Q: How can a small helical binder grip a surface where exposed hydrophobic side chains sit among polar loops? The target is a Bacteroidota ferredoxin subunit of a nitrite reductase or ring-hydroxylating dioxygenase.

Target: MRPVKSIYSLLACLVFLACSKDTQQRNPFLPEIGFRFDINLNLPLYSPLLTQGNPVFLDNAAVGIRGVFVMNTGFELYRAFEASCPNHAPNSCSTLELDGQVARCSCEDYEYSLFTGQMLNRPDTEERLYDLLEYRANRSGNIVTIQN

Starting binder: SEQDYLVDAIDYALAETPEEKRKYREEVKEAFEKIVERLKDKSKEEILEEARKFWKKFVKVHKKYFEKKYGVTEEGFEEAGKLLFDVLKEVLQ

Backbone model:
Amino acid sequence: MRPVKSIYSLLACLVFLACSKDTQQRNPFLPEIGFRFDINLNLPLYSPLLTQGNPVFLDNAAVGIRGVFVMNTGFELYRAFEASCPNHAPNSCSTLELDGQVARCSCEDYEYSLFTGQMLNRPDTEERLYDLLEYRANRSGNIVTIQN
Amino acid sequence: SEQDYLVDAIDYALAETPEEKRKYREEVKEAFEKIVERLKDKSKEEILEEARKFWKKFVKVHKKYFEKKYGVTEEGFEEAGKLLFDVLKEVLQ
């Protein structure tokens, strides 16, 4: 008898804990998705990442929402940004295009720095506009791990 | 964060008081201390040359943004760059 009531009380607590918002969605248009991708810097495909300011596009369905831009930002530090424009839900024009160290949204011509993730040409508007969605990028030896 | 030192150098140039300038200078110094600790196999000259290349590319990308939004002048960018190199040289000693 008492164990059954305790089970209902525990289940109610678990439901509340399971419904908690522990995982924050940082951007209202872009879902938080888990992934891990290891870059081997010894591969010729990734040799641009050996020097600063030469981004690589990880165009892989398992990496980010629309892929990930990765750039060496100097001193063996790396930054990784979602390739889907942060200012609308993913659509036919929302995969950002590289232009040097800048990512451009062809939908609205928004421009973003791959050094900082910041929007560079913010329009004069009251609408809230977002910077790039950033993922973790860490180097150990010759491996750069991109993850979320 | 270790990666914020470029923006901190701009904030130094924009700072209006000696107190604010000291704050941003200290933040740049802390970032470079962490960077230099990680790069112990690189020479001072290699680190300084990499810093020159970064600053040049960073300014090229952000010049219009900082000029338009914050009014940073050419002298402001020069002041920020000088801070970066002075502090980096100090940390490397």

A: It has to cover the greasy groups without stranding polar ones away from water. All structures and binding outcomes here are computed, not measured.

Q: What does E to K at position 27, in the binder's second helix, do?

A: Predicted binding is essentially unchanged. Neither side chain keeps contact with the target, which probably makes the charge reversal irrelevant. The starting binder remains the current lead.

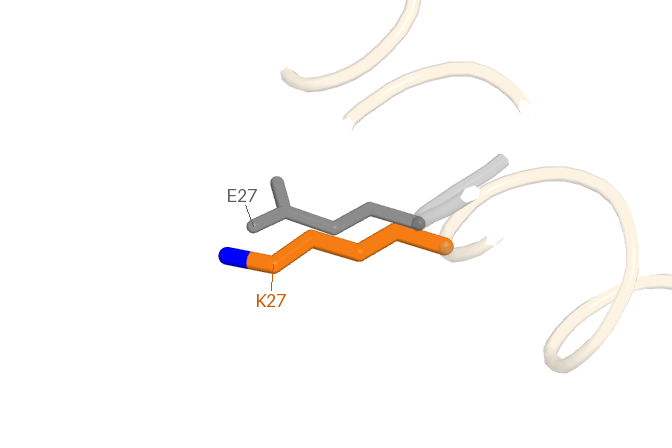
E to K at position 27, with the old side chain gray and the new orange; target residues, blue in close-ups, are too distant to appear. Here and below, any dashes link polar atoms that lie close in one sampled model; the discussion ignores those that don't recur across predictions.

Q: And Y to E at position 5, in the first helix?

A: This mutant is predicted to bind better and becomes the current lead. Y5 lay against target F75, whereas glutamate has no lasting contact. The binder shifts: its Q3 loses its contacts, but its E50 and F54 hydrogen-bond to target Q52. The gain may come from that repositioning.

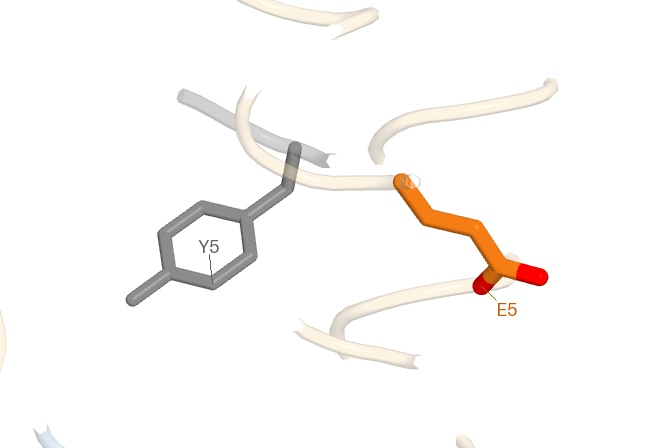
Y to E at position 5, with the old binder overlaid on the new pose.

Q: What about F to Y at position 32 with H to W at position 62, in the second and third helices?

A: A large predicted loss, with no reliable placement of the binder. F32 only grazed target F75, while H62 hydrogen-bonded to target S113 and touched F115 and L120. Tryptophan may be too bulky there, though neither mutation is isolated.

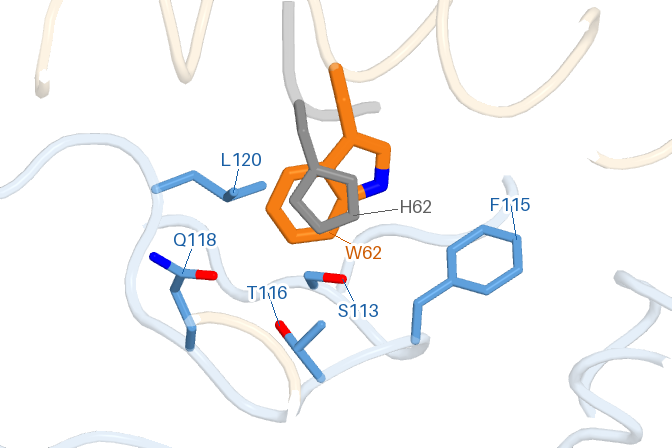
H to W at position 62, overlaid on the earlier pose near target S113, F115 and L120.

Q: In the third helix, A to L at position 51 with F to T at position 54?

A: Predicted affinity increases, and both mutations carry forward. Leucine offers target F75 more hydrocarbon than alanine did. F54 rested on target F75 and F115, while threonine only skims the surface. The binder shifts and its Q3 regains target L77, Y78 and R79. Either mutation could be responsible.

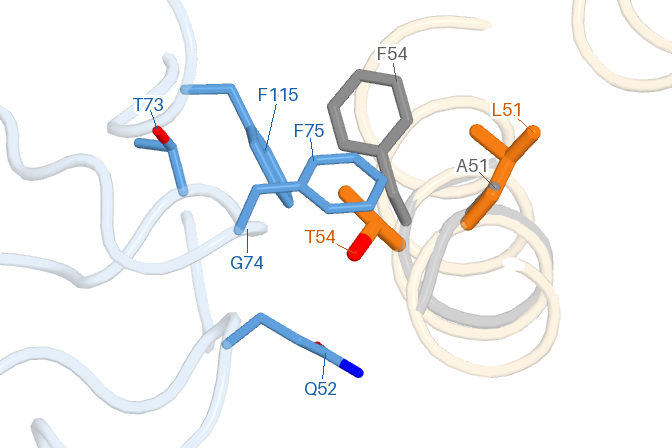
A to L at position 51 and F to T at position 54, with target Q52, F75 and F115.

Q: Further along that helix, K to E at position 69?

A: Predicted binding hardly moves, so the current lead stays. Lysine sat near the like charge of target R122, but glutamate scarcely reaches that arginine. Water may screen either interaction.

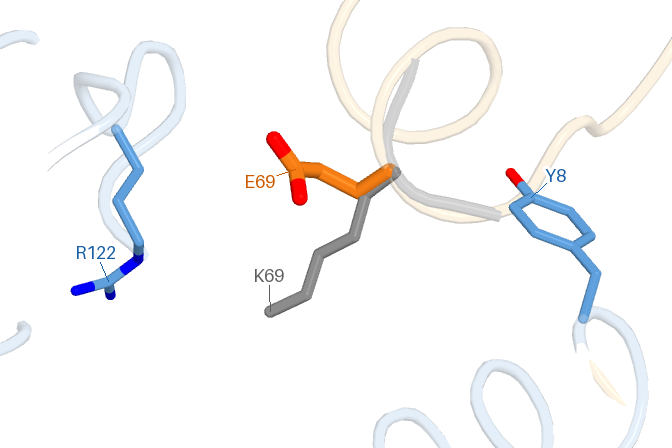
K to E at position 69, with target Y8 and R122.

Q: How about L to F at position 51 with F to V at position 58?

A: This mutant is predicted to bind worse. The two positions still meet target F75 and F115 respectively, but in a different pose that also involves target F16 and L14. Redistributing bulk along the helix may spoil the original fit.

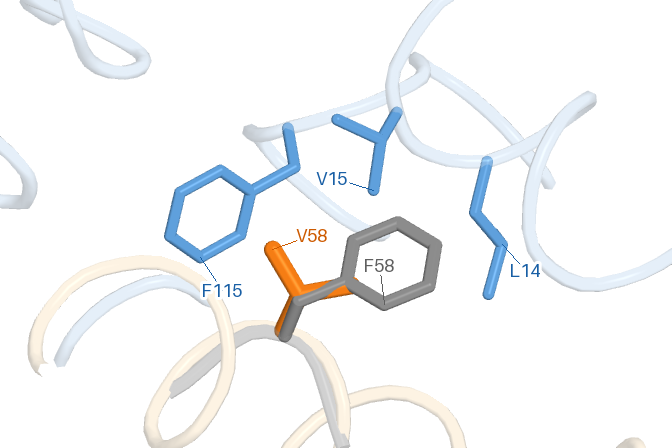
F to V at position 58, with target L14, V15 and F115.

Q: Q to P at position 3, in the first helix, with T to M at position 54?

A: Predicted binding is weaker. Proline gives up glutamine's contacts with target L77 and R79 and its hydrogen bond to the Y78 backbone. Methionine reaches target F75, and the binder shifts. Lost packing, a disturbed helix or added bulk could each contribute.

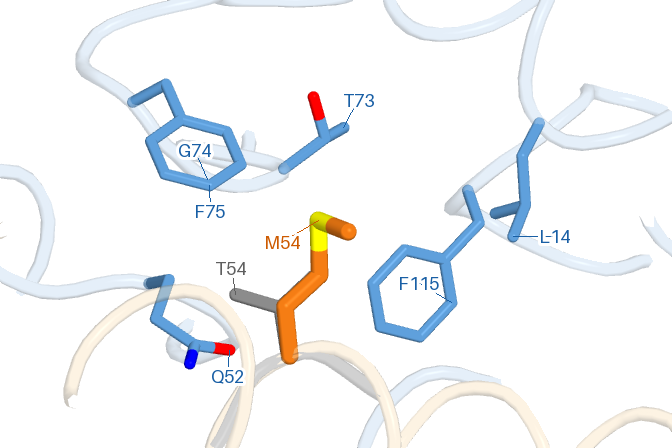
T to M at position 54, with target Q52, F75 and F115.

Q: What of K to Y at position 53 with K to H at position 57, both in the third helix?

A: A predicted loss. Tyrosine leans on target Q52, which K53 only brushed. Histidine keeps a hydrogen bond to Q52 and reaches target Q101, but lacks lysine's bond to the Q52 backbone. Its short, rigid ring may suit this loop poorly.

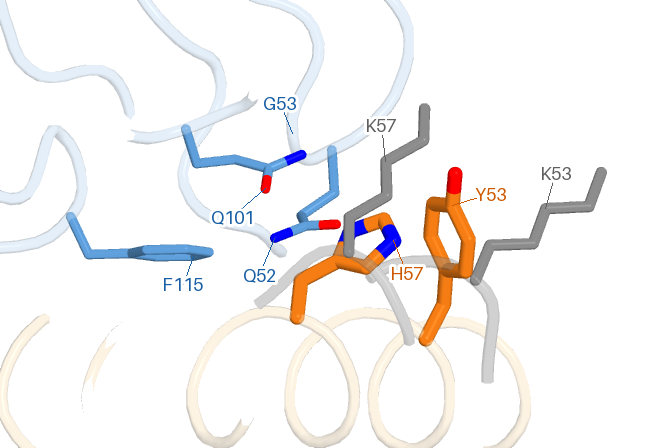
K to Y at position 53 and K to H at position 57, with target Q52, Q101 and F115.

Q: R to W at position 38, in the second helix?

A: Predicted affinity decreases. Tryptophan retains the hydrogen bond to the target F75 backbone but loses arginine's contact with L77. The binder shifts, and its E2 and Q3 also leave target L77, suggesting that the broad ring unsettles this edge.

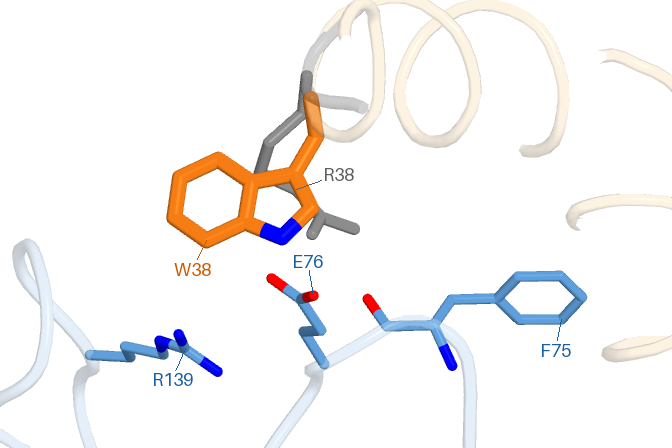
R to W at position 38, with target F75, E76 and R139.

Q: Suppose L to F at position 51 is paired with K to H at position 57?

A: Predicted binding is much weaker. F51 still meets target F75, while H57 again lacks the bond to the target Q52 backbone. The binder moves, picking up target L10 and C13 as its first helix loses L77 and Y78. Both mutations appeared in earlier losses, but neither has appeared alone.

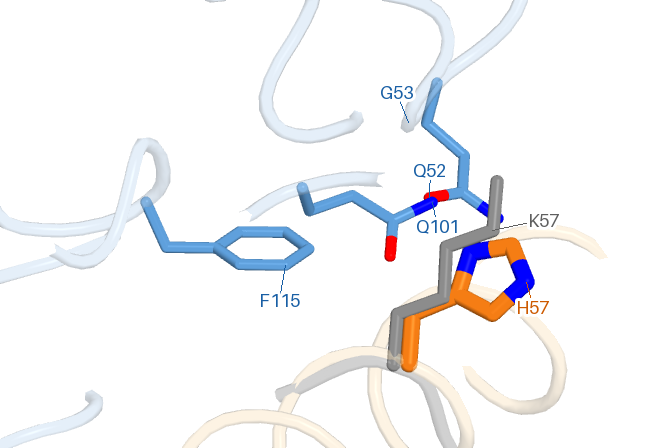
K to H at position 57, with target Q52, Q101 and F115.

Q: K to R at position 53 with Y to S at position 65, later in the third helix?

A: No clear predicted change, and neither is kept. Arginine, like lysine, just grazes target Q52. Serine stays against target L120 and trades tyrosine's hydrogen bond to Q118 for one to the L120 backbone, so the ring seems dispensable.

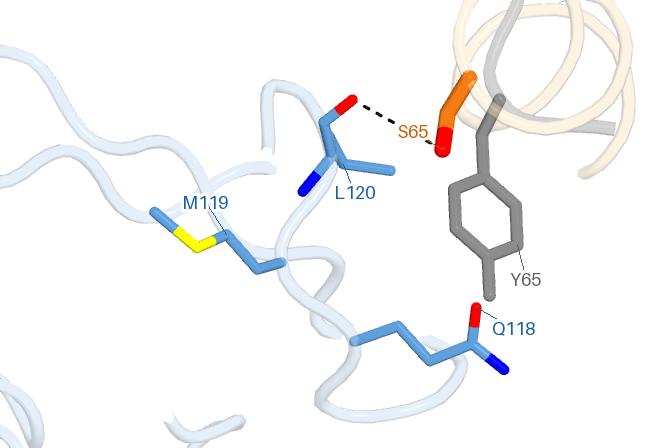
Y to S at position 65, with target Q118, M119 and L120.

Q: And E to P at position 50, earlier in that helix?

A: It is predicted to bind worse. Glutamate lay against target F75 and hydrogen-bonded to its backbone. Proline does neither, only brushing target Q52, and may also strain the helix.

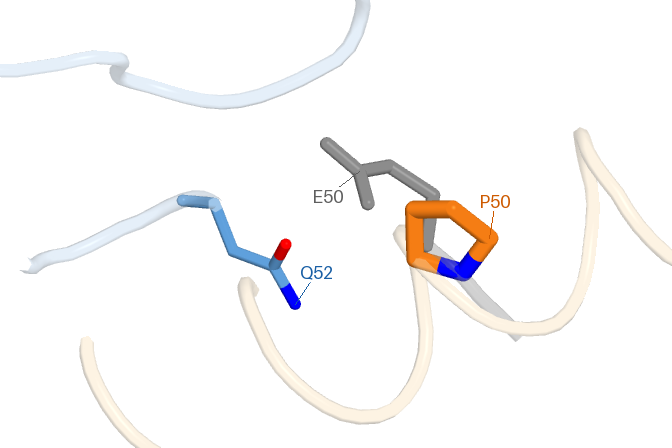
E to P at position 50, with target Q52.

Q: What happens with V to N at position 61 and Y to V at position 65?

A: Predicted affinity decreases sharply, and no dependable pose emerges. V61 nestled against target V102 and F115, and Y65 contacted target Q118 and L120. Putting polar asparagine against that hydrophobic pair is a plausible cause, though V65 may contribute.

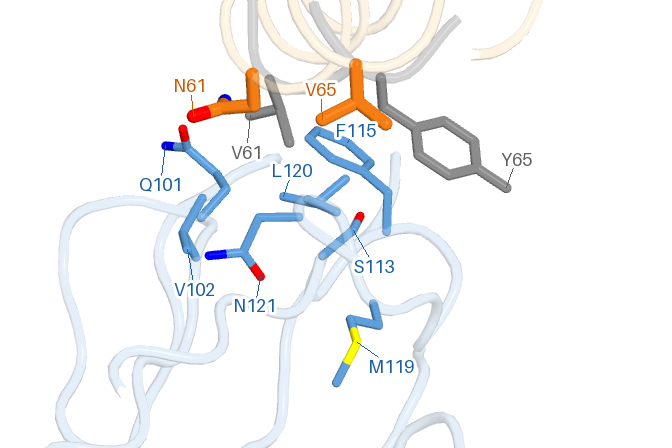
V to N at position 61 and Y to V at position 65, overlaid on the earlier pose near target V102, F115 and L120.

Q: E to Y at position 5 with Y to A at position 65?

A: A predicted gain, making this the current lead. The restored Y5 covers target F75, which glutamate hardly reached. Alanine loses the bond to target Q118 but still touches L120. Binder V61 now meets L120 too, and binder F58 and H62 reach target T116. Those contacts also appeared with S65, so a small residue may let the helix settle closer, though the gain belongs to the pair.

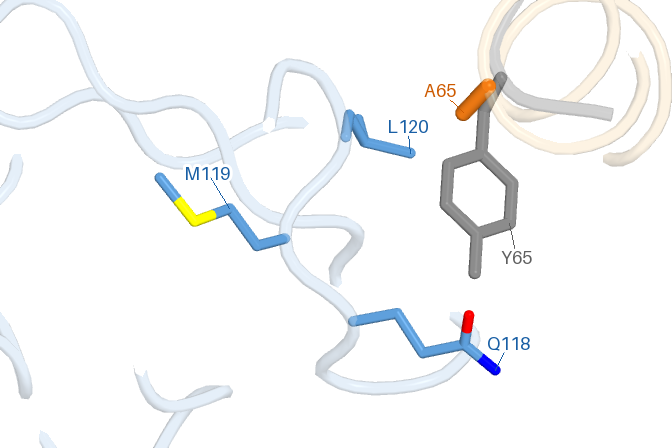
Y to A at position 65, with target Q118, M119 and L120.

Q: How do Q to Y at position 3 and K to Y at position 57 fare?

A: Predicted binding is about level, so the current lead stands. Y3 keeps glutamine's contacts and adds a hydrogen bond to the target A137 backbone. Y57 touches target Q52, Q101 and F115 but loses the Q52 backbone bond. The effects may cancel.

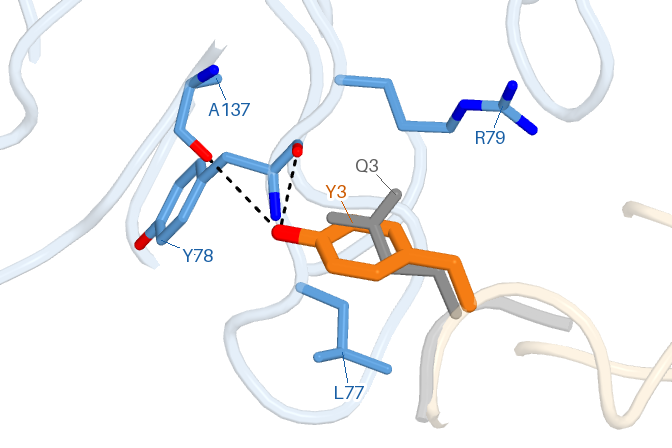
Q to Y at position 3, with target L77, Y78, R79 and A137.

Q: T to Y at position 54 with V to Y at position 61?

A: This mutant is predicted to bind far worse. Y54 engages target Q52, T73 and F115 more fully than threonine did. Y61, however, exchanges valine's contacts with target V102, S113, F115 and L120 for Q101, and binder F58 and H62 lose target T116. The rings probably crowd the helix out of position.

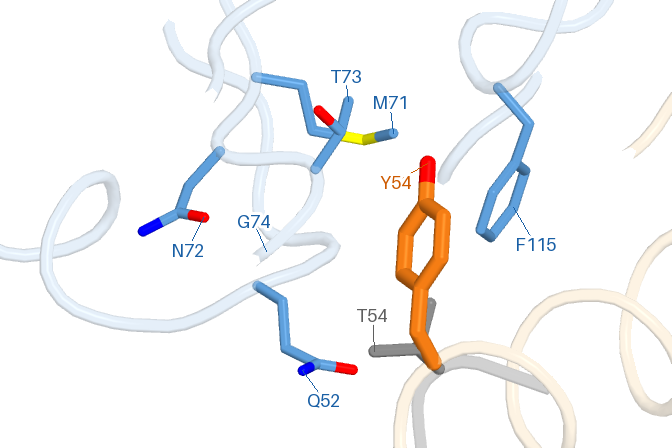
T to Y at position 54, with target Q52, T73 and F115.

Q: Q to I at position 3, alone?

A: Predicted affinity holds steady, and glutamine stays. Isoleucine keeps the contacts with target L77 and R79 without the Y78 backbone bond, suggesting that bond adds little.

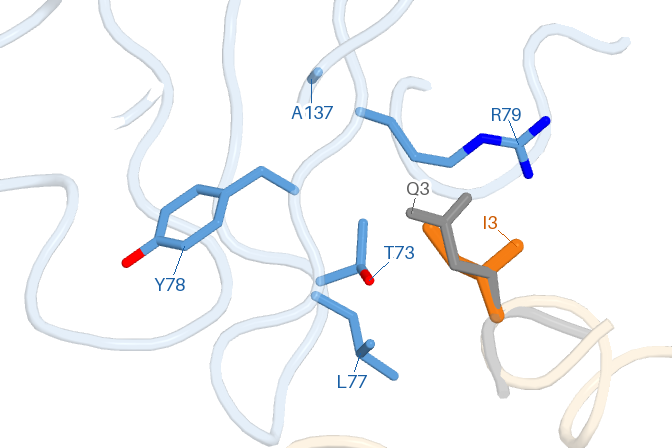
Q to I at position 3, with target L77, Y78 and R79.

Q: K to Y at position 53 with K to S at position 57?

A: There is no appreciable predicted change, and neither is kept. Tyrosine again leans on target Q52. Serine keeps target F115 but drops the Q52 backbone bond, so losing that bond is unlikely to explain the histidine mutants by itself, although they came from an earlier lead.

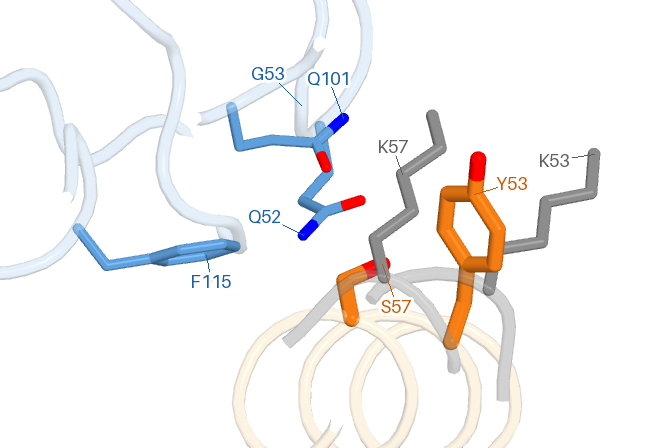
K to Y at position 53 and K to S at position 57, with target Q52, Q101 and F115.

Q: Which design comes out best overall?

A: The current lead, which is predicted to bind far better than the start. It differs by A to L at position 51, F to T at position 54 and Y to A at position 65, with position 5 back at tyrosine.

Its sequence: SEQDYLVDAIDYALAETPEEKRKYREEVKEAFEKIVERLKDKSKEEILEELRKTWKKFVKVHKKAFEKKYGVTEEGFEEAGKLLFDVLKEVLQ

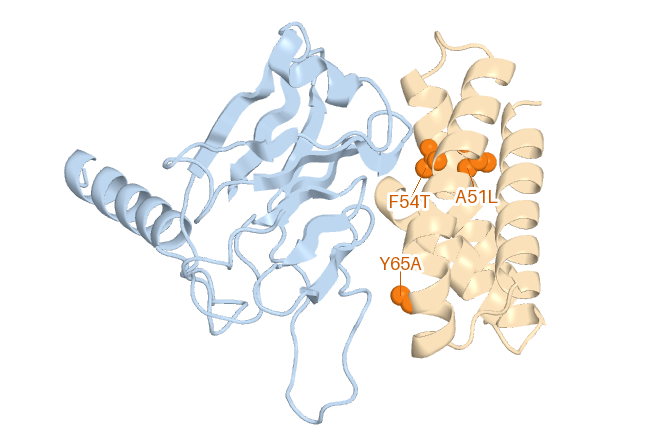
The whole complex, with the target pale blue, the binder pale orange and side chains that differ from the start as orange spheres.

Q: So what does this target want from a binder?

A: The predictions favor covering two hydrophobic patches and hydrogen-bonding around them. At target F75 and L77, binder Y5, I35, L39, I47 and L51 supply nonpolar surface, while R38 and E50 bond to the target backbone. At target V102, F115 and L120, they favor aromatic F58, compact hydrophobic V61 and small A65 on the binder, with H62 bonding to target S113 and T116. A modest threonine at binder position 54 lies between the patches.

Binder positions 3, 27, 53 and 69 tolerate some variety, as does 57. The predictions disfavor proline at 50 and tryptophan at 38. Less certainly, because the mutations came in pairs, they disfavor proline at 3, phenylalanine at 51, bulk at 54, histidine at 57, valine at 58, asparagine or tyrosine at 61, and tryptophan at 62.